Mutating a nanobody against a HicB-like antitoxin

The nanobody in this study covers a surface of strands and adjoining loops, where aromatic side chains lie among acidic residues and exposed backbone. That surface belongs to a protein from Gammaproteobacteria that contains a HicB-like antitoxin domain. All structures here are predictions, and every effect on binding comes from calculation rather than experiment.

Target sequence: MRYLGYVEAGSDAYATSVVLPDFPGCFSAVDNEQDLNAAVQEAVELHFEGEDFDLPTPMTLSEAQNSSNFDYQGVWMWFEIDTDKISTKLQRVNITIPTNILTKLDALAGSQHTSRSGMVRQLVEKF

Starting nanobody: QVQLQESGGGLVQAGGSLRLSCAASGYSISTSIMAWYRQAPGKEREFVAAIIRGGGTEYADSVKGRFTISRDNAKNTVYLQMNSLKPEDTAVYYCAAFIYEGGRSIDYWGQGTQVTVSS

Predicted structure:
């Protein structure tokens, strides 16, 4: 999913910075602009860490360009955000699994010092 | 050593005003994004306002039109002018700096200043 960022290019004295207005208080900076996409992804992930939010609807470029808050020397850029890496909401679900598989799942969870649901998450992310 | 020191908090009646200050040392605020956050008892810390290097500003919807972030680079200080204060603005207010170091952004936080708005 793509979100707009307001980018102020850096110099020898300043890092390149990004503000993502769809995520209030989400900021990022880099010295090397080749790292900008990864830094923005990390900043969005940290913004939602431990939070139970829905992802916001992205603003349009027209809305961003009409904003008086960002009329300095920066530029608007699109950033592709991997939403699968963002845990924005926990869902309670019921599943049915064979007893031998449940026993194995719980044993794995114990060995990794995590909960049953935490182990399910780790197994899915590994795959 | 980067240090941020907030001041200007206190008790104020609803509808009143306060000006918070954040004095920075150990770096120049002109090189970073500076922000204010707040945390009420039993609640998550929430974004209030930010000022970016070029002077652009961002506000949470709950404070937009009432609060103004500004800075004085010569004094190395960021301000939050809070007008038309409401009881729901009661919180500890934190100054934050987002500084690039060691290949990633590093957050520095002040110790906070208490703002209490009575009805």
């Amino acid at each position: 999913m793509r979100y707009l960022g307001y980018v102020e290019a850096g110099s020898d004295a300043y890092a390149t910075s990004v503000v993502l207005p769809d995520f209030p208080g989400c900021f990022s900076a880099v010295d090397n602009e080749q790292d900008l996409n990864a830094a923005v992804q990390e900043a969005v992930e940290l913004h939602f860490e431990g939070e139970d939010f829905d992802l916001p609807t992205p603003m349009t470029l027209s809305e961003a360009q009409n904003s008086s808050n960002f009329d300095y020397q920066g530029v608007w850029m699109w950033f592709e955000i991997d939403t699968d890496k963002i845990s924005t909401k926990l869902q309670r679900v019921n599943i049915t699994i064979p007893t031998n598989i449940l026993t194995k799942l719980d044993a794995l969870a114990g060995s990794q010092h995590t909960s049953r649901s935490g182990m399910v998450r780790q197994l899915v992310e590994k795959f | 050593q980067v240090q941020l020191q907030e001041s200007g908090g206190g008790l104020v009646q609803a509808g009143g005003s306060l000006r918070l200050s954040c004095a920075a040392s150990g770096y120049s605020i002109s090189t970073s994004i500076m922000a204010w956050y707040r945390q009420a008892p039993g609640k998550e810390r929430e974004f209030v306002a930010a000022i970016i290097r070029g002077g652009g500003t961002e506000y949470a919807d709950s404070v937009k039109g009432r609060f103004t972030i500004s800075r004085d680079n010569a004094k190395n200080t960021v301000y939050l002018q809070m007008n038309s204060l409401k009881p729901e603005d009661t919180a500890v207010y934190y100054c934050a700096a987002f500084i690039y170091e060691g290949g990633r952004s590093i957050d520095y936080w002040g110790q906070g200043t208490q703002v209490t708005v009575s009805s």

Residues are numbered sequentially along each chain, not by an antibody scheme. The nanobody meets the target with its three binding loops, CDR1 to CDR3, and part of its framework. Each variant makes one mutation in the best nanobody so far, called the working design, and is compared with it.

The first variant changes isoleucine 52 to threonine in CDR2, where the isoleucine rests against the target's Tyr6, Glu8, Val19 and Phe70. The modelled interaction gets stronger, and Thr52 enters the working design. Of those neighbours it keeps only Glu8, but now hydrogen-bonds to it. A hydroxyl probably suits this acidic strand residue better than a plain hydrocarbon does.

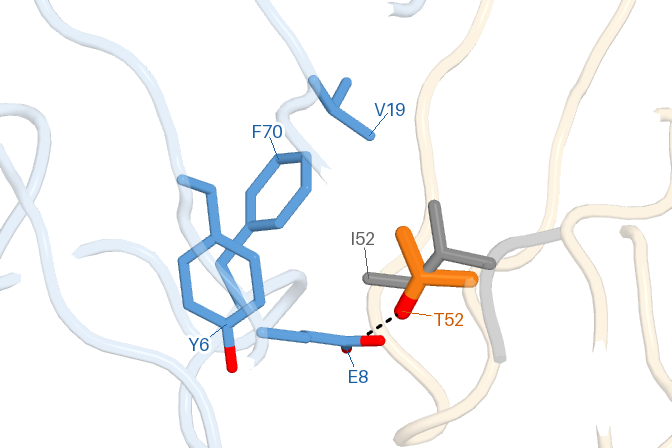
Isoleucine 52 to threonine, with the old side chain gray, the new one orange, and target Tyr6, Glu8, Val19 and Phe70 blue. Only one of the repeated predictions is pictured each time, with dashes for its possible hydrogen bonds; the description keeps to bonds found in a majority of the models.

Next comes threonine 31 to isoleucine, at a CDR1 position that touches target Tyr14. This weakens the modelled interaction, so threonine stays. Isoleucine lies against the same tyrosine, and the contacts do not explain the loss.

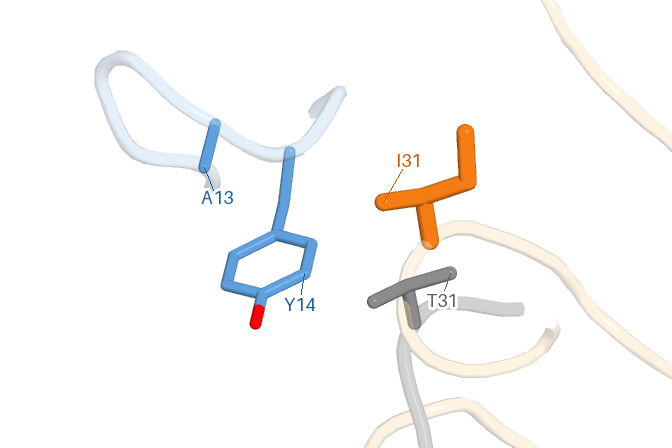
Threonine 31 to isoleucine beside target Ala13 and Tyr14.

In CDR3, aspartate 107 to tyrosine replaces a residue with no lasting contact with the target. The modelled interaction becomes much stronger, and the mutation is kept. Tyr107 lies against target Phe27 and hydrogen-bonds to the backbone of target Gly25. The binder's Ala35 also gains contact with Phe27, and its Phe98 with target Ser28 and Ala29. The likely benefit is that a largely hydrophobic side chain replaces a charge near the target's aromatic ring.

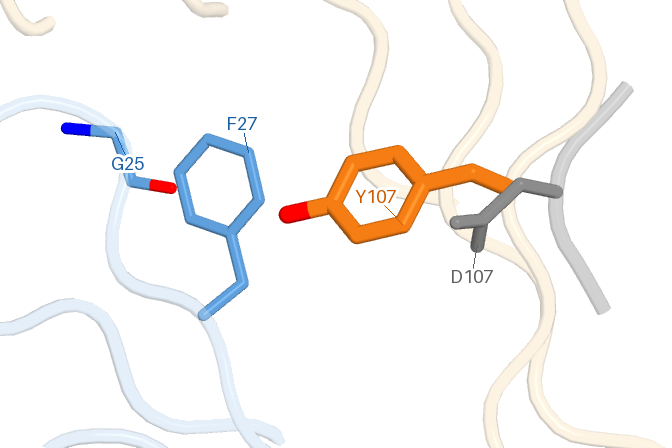
Aspartate 107 to tyrosine with target Gly25 and Phe27.

Threonine 31 to isoleucine is now tried in this new background, where the threonine still touches target Tyr14. The modelled interaction is about the same, and the mutation is not adopted. Isoleucine only grazes the tyrosine. The same mutation can evidently fare differently as the rest of the binder changes.

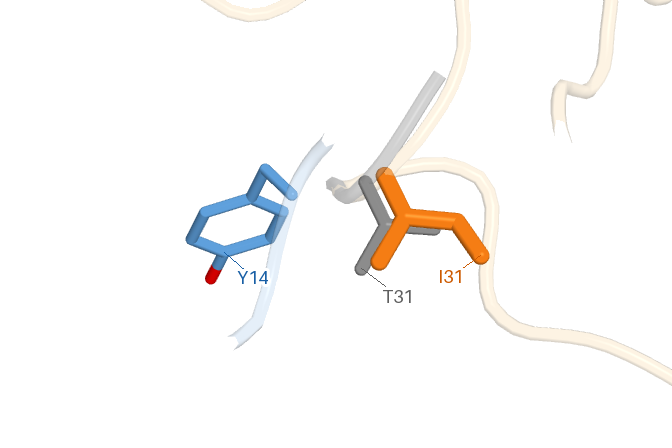
Threonine 31 to isoleucine next to target Tyr14.

Tyrosine 107 to histidine alters the residue that meets target Phe27 and the Gly25 backbone. The result is a weaker modelled interaction, and tyrosine is retained. Histidine holds no consistent contact with the target, and its smaller, more polar ring is probably a poorer match for these hydrophobic surroundings.

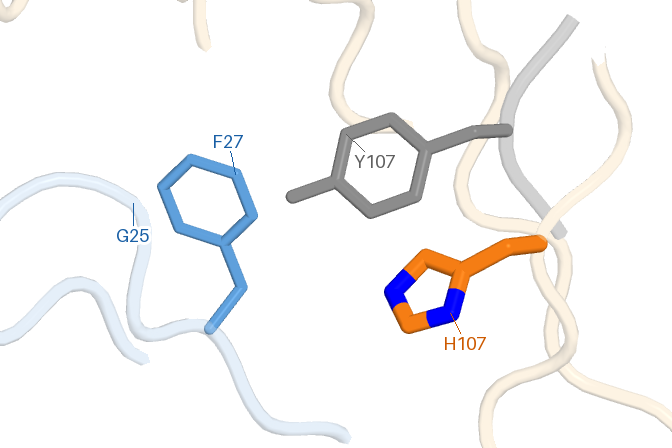
Tyrosine 107 to histidine near target Gly25 and Phe27.

Back in CDR2, glutamate 58 to phenylalanine replaces a residue that hydrogen-bonds to the backbone of target Gly25 and touches target Phe70. The modelled interaction strengthens, so Phe58 joins Thr52 and Tyr107 in the working design. The ring settles among the target's Tyr6, Val19, Pro21, Phe70 and Trp76. Covering this hydrophobic cluster apparently outweighs the lost hydrogen bond.

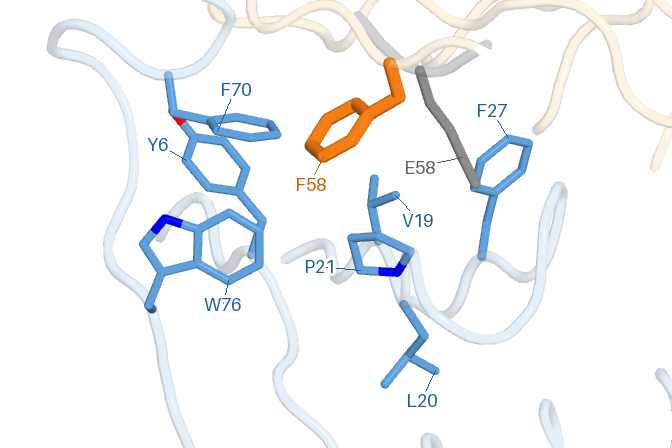
Glutamate 58 to phenylalanine among target Tyr6, Val19, Leu20, Pro21, Phe27, Phe70 and Trp76.

Serine 28 to threonine adds a methyl group at a CDR1 position with no stable target contact. Little changes in the modelled interaction, and serine stays. Threonine does not engage the target either, which probably explains the indifference.

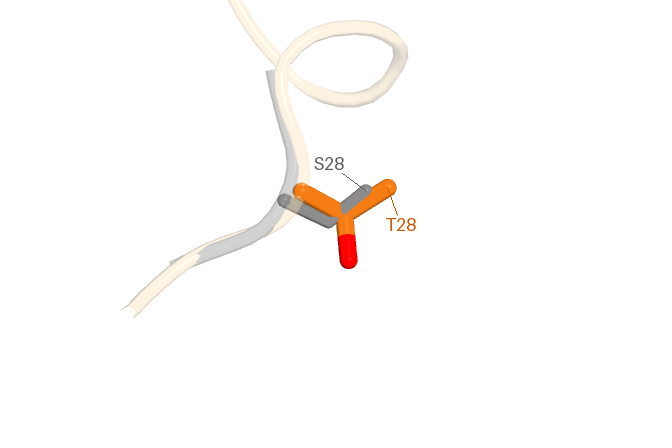
Serine 28 to threonine, with no target residue near enough to draw.

Phenylalanine 98 to glycine removes a CDR3 ring that lies along the target strand formed by Phe27, Ser28 and Ala29. The modelled interaction gets weaker, and the variant is set aside. Glycine only brushes Phe27 and Ala29, and nearby contacts rearrange. The binder's Ala50 loses target Phe27, while its Ile33 reaches target Ser17 and Val19. Binder Tyr100 trades its packing against target Ala15 and Ala29 for a hydrogen bond between its own backbone and that of Ala29. These gains seem unable to make up for the missing ring.

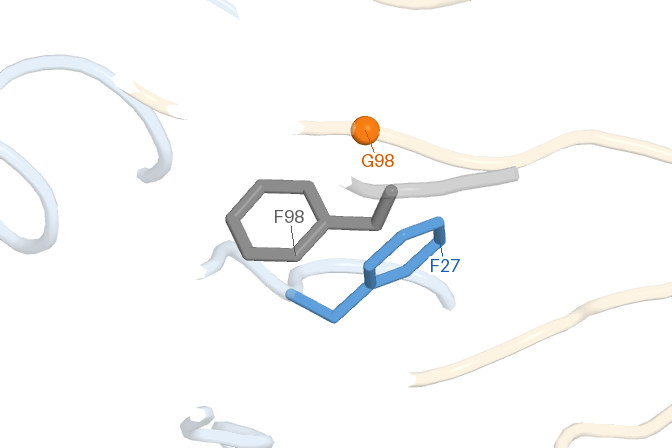
Phenylalanine 98 to glycine by target Phe27, with the old binder laid onto the new pose.

Tyrosine 107 to phenylalanine deletes the hydroxyl that bonds to target Gly25 and leaves the ring that meets target Phe27. The modelled interaction holds about level, and the working design keeps tyrosine. Phenylalanine still rests on Phe27, suggesting that the hydrogen bond adds little.

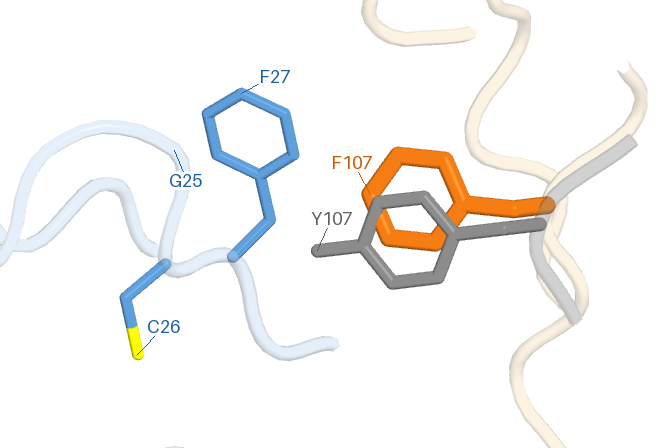
Tyrosine 107 to phenylalanine with target Gly25, Cys26 and Phe27.

Tyrosine 107 to tryptophan puts a larger ring system at the same site by target Gly25 and Phe27. There is no clear change in the modelled interaction, so tyrosine remains. Tryptophan contacts Phe27 without the hydrogen bond, and its extra bulk seems tolerated but unrewarded.

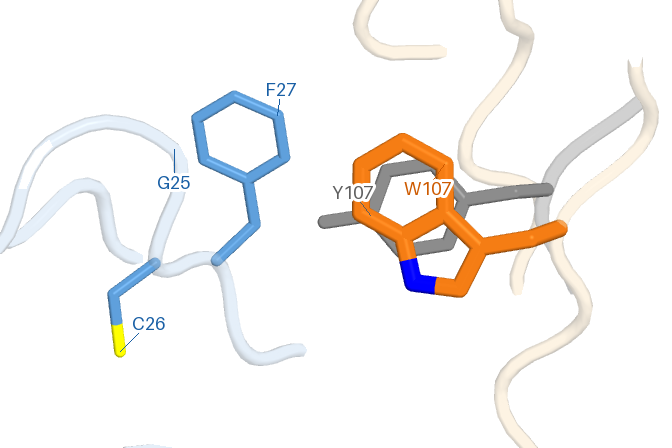
Tyrosine 107 to tryptophan with target Gly25, Cys26 and Phe27.

Threonine 57 to alanine trims a CDR2 residue whose backbone hydrogen-bonds to target Asn69. The modelled interaction is essentially unchanged, and threonine is kept. The bond survives, as one would expect of a backbone contact, and binder Thr52 picks up contact with target Tyr6. The side chain at position 57 appears to matter little.

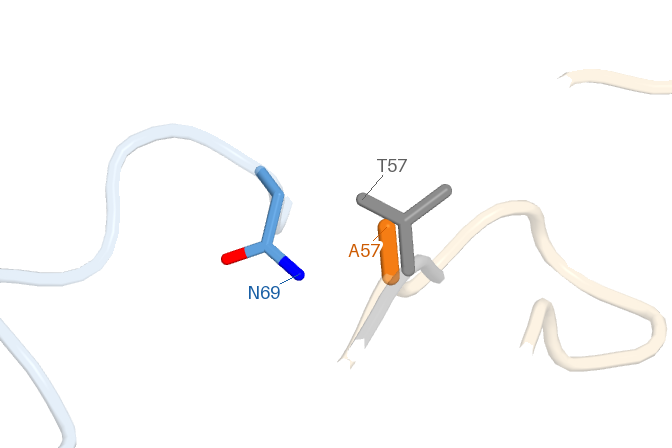
Threonine 57 to alanine beside target Asn69.

Phenylalanine 98 to aspartate swaps the ring covering target Phe27, Ser28 and Ala29 for a short acidic side chain. A far weaker modelled interaction follows, and phenylalanine stays. Aspartate touches only Phe27. The loss is larger than with glycine, plausibly because holding a charge against a nonpolar surface adds a cost beyond losing the ring.

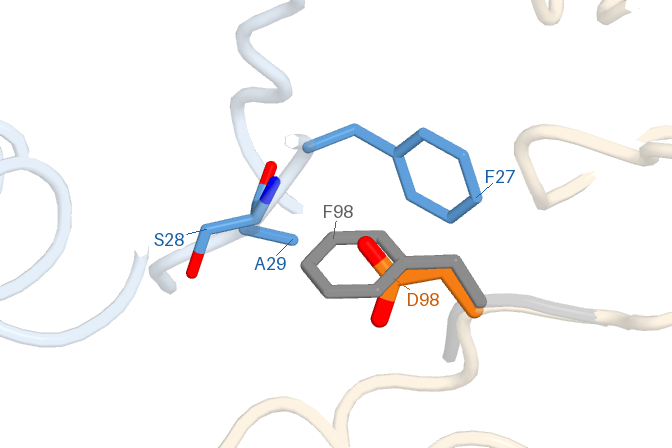
Phenylalanine 98 to aspartate by target Phe27, Ser28 and Ala29, with the old binder laid onto the new pose.

Phenylalanine 58 to histidine changes the ring seated among target Tyr6, Val19, Pro21, Phe70 and Trp76. The modelled interaction weakens sharply, so the working design retains Phe58. Histidine touches target Val19, Asn69 and Phe70, and the nanobody shifts on the surface. Among other changes, binder Ala35 leaves target Phe27, and binder Thr52 leans on target Tyr72 instead of Glu8. A polar ring probably fits the hydrophobic cluster poorly, though the shift makes the loss hard to assign to one contact.

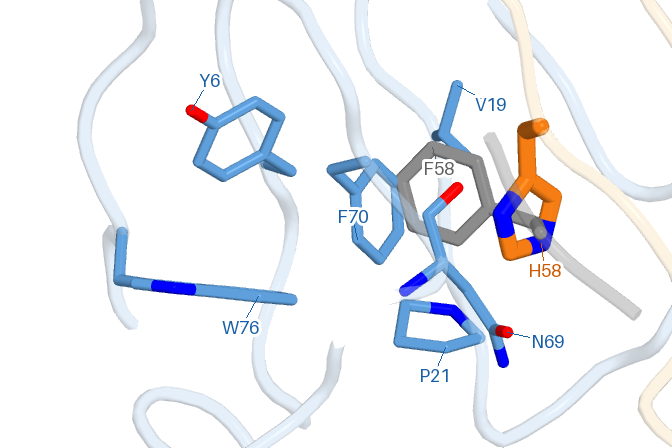
Phenylalanine 58 to histidine among target Tyr6, Val19, Pro21, Asn69, Phe70 and Trp76.

Threonine 31 to asparagine places an amide where the threonine touches target Tyr14. The modelled interaction stays much as it was, and the mutation is not carried forward. Asparagine keeps the contact and adds a hydrogen bond to Tyr14, which may merely replace bonds both groups would make with water.

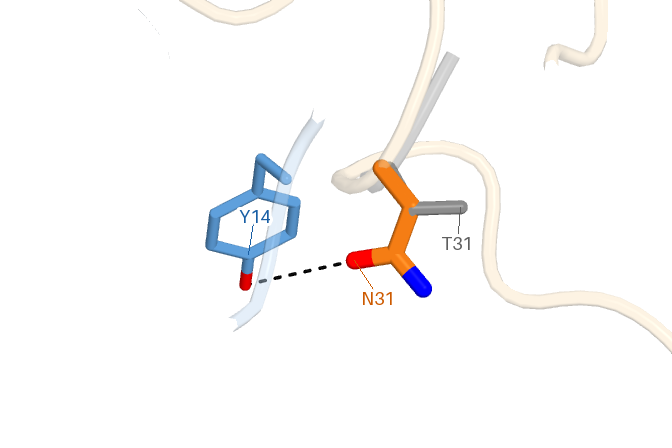
Threonine 31 to asparagine next to target Tyr14.

Tyrosine 107 to leucine exchanges the aromatic partner of target Gly25 and Phe27 for an aliphatic side chain. The modelled interaction is comparable, and tyrosine stays. Leucine makes no persistent target contact, so direct packing cannot fully explain this position. Tyrosine, phenylalanine, tryptophan and leucine fare alike, while histidine and aspartate fare worse, which suggests that hydrophobic character matters more than any particular contact.

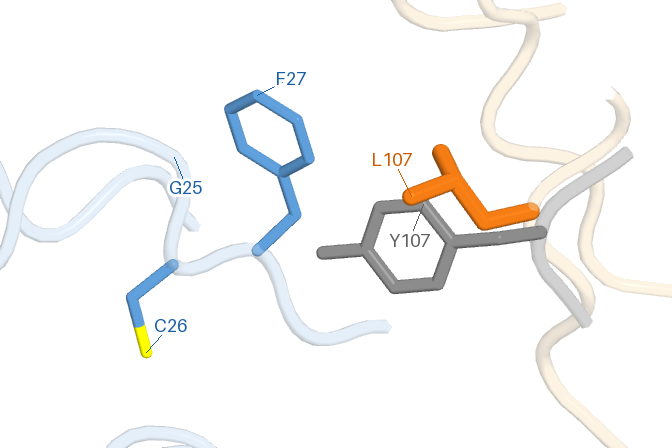
Tyrosine 107 to leucine near target Gly25, Cys26 and Phe27.

Threonine 31 to alanine shortens the side chain lying against target Tyr14. This makes no appreciable difference to the modelled interaction, and threonine remains. Alanine still reaches the tyrosine, so a small side chain seems sufficient.

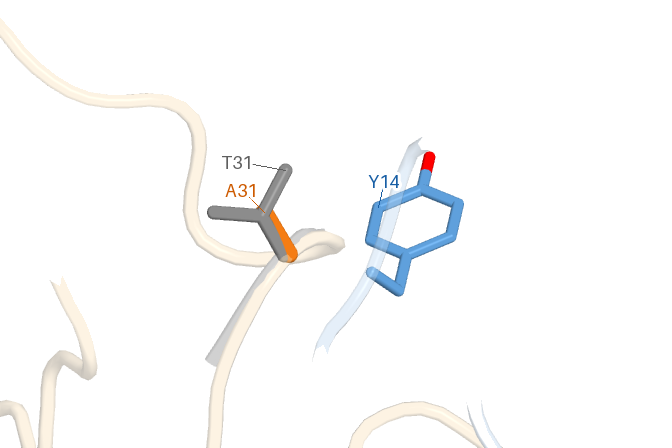
Threonine 31 to alanine next to target Tyr14.

Arginine 53 to phenylalanine replaces a CDR2 residue that hydrogen-bonds to the backbone of target Ala9 and lies against target Tyr14. The modelled interaction comes out weaker, and arginine is retained. Phenylalanine touches target Tyr14, Ser17 and Ala29, but the bond to Ala9 is gone and the nanobody moves. Binder Thr57 and Tyr59 gain backbone hydrogen bonds to target Asp71 and Asn69, respectively. Meanwhile, target Glu8 loses its packing with binder Thr52 and its bond to binder Gly54, and binder Phe58 leaves target Tyr6. Arginine may therefore help hold CDR2 in place for its neighbours.

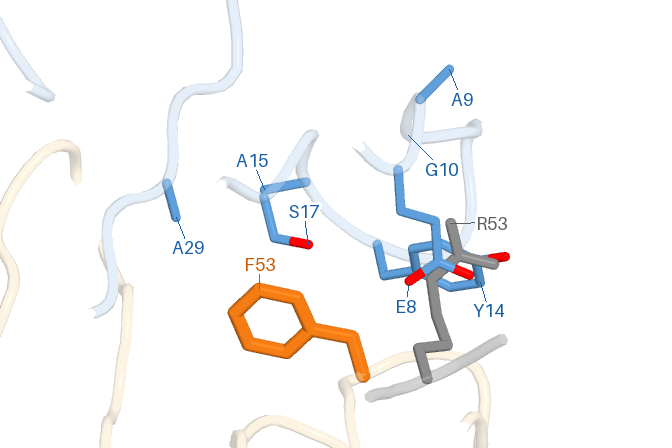
Arginine 53 to phenylalanine with target Glu8, Ala9, Gly10, Tyr14, Ala15, Ser17 and Ala29.

The best design overall combines isoleucine 52 to threonine, glutamate 58 to phenylalanine and aspartate 107 to tyrosine. Its modelled interaction is far stronger than that of the starting nanobody, and its interface is predicted with confidence.

Final nanobody: QVQLQESGGGLVQAGGSLRLSCAASGYSISTSIMAWYRQAPGKEREFVAAITRGGGTFYADSVKGRFTISRDNAKNTVYLQMNSLKPEDTAVYYCAAFIYEGGRSIYYWGQGTQVTVSS

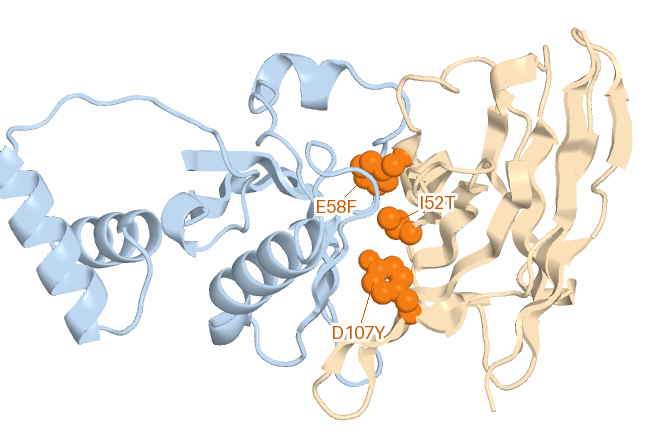
The whole final complex, with the target pale blue, the nanobody pale orange and the side chains that differ from the start as orange spheres.

For this target, the predictions favor hydrophobic cover over two patches. One centres on target Phe27, met by the binder's Phe98 and Tyr107 along with Ile33, Ala35 and Ala50. Position 98 does best with phenylalanine among the residues tried, while position 107 accepts tyrosine, phenylalanine, tryptophan or leucine. The other patch, formed by target Tyr6, Val19, Pro21, Phe70 and Trp76, favors phenylalanine at binder position 58. Around target Glu8 and Ala9, the preference turns to hydrogen-bonding partners, supplied by the binder's Thr52 and Arg53.

The predictions argue against acidic residues at binder positions 58, 98 and 107, histidine at 58 or 107, glycine at 98 and phenylalanine at 53. The mutations tried at 28, 31 and 57 bring no predicted gain, even when one adds a hydrogen bond.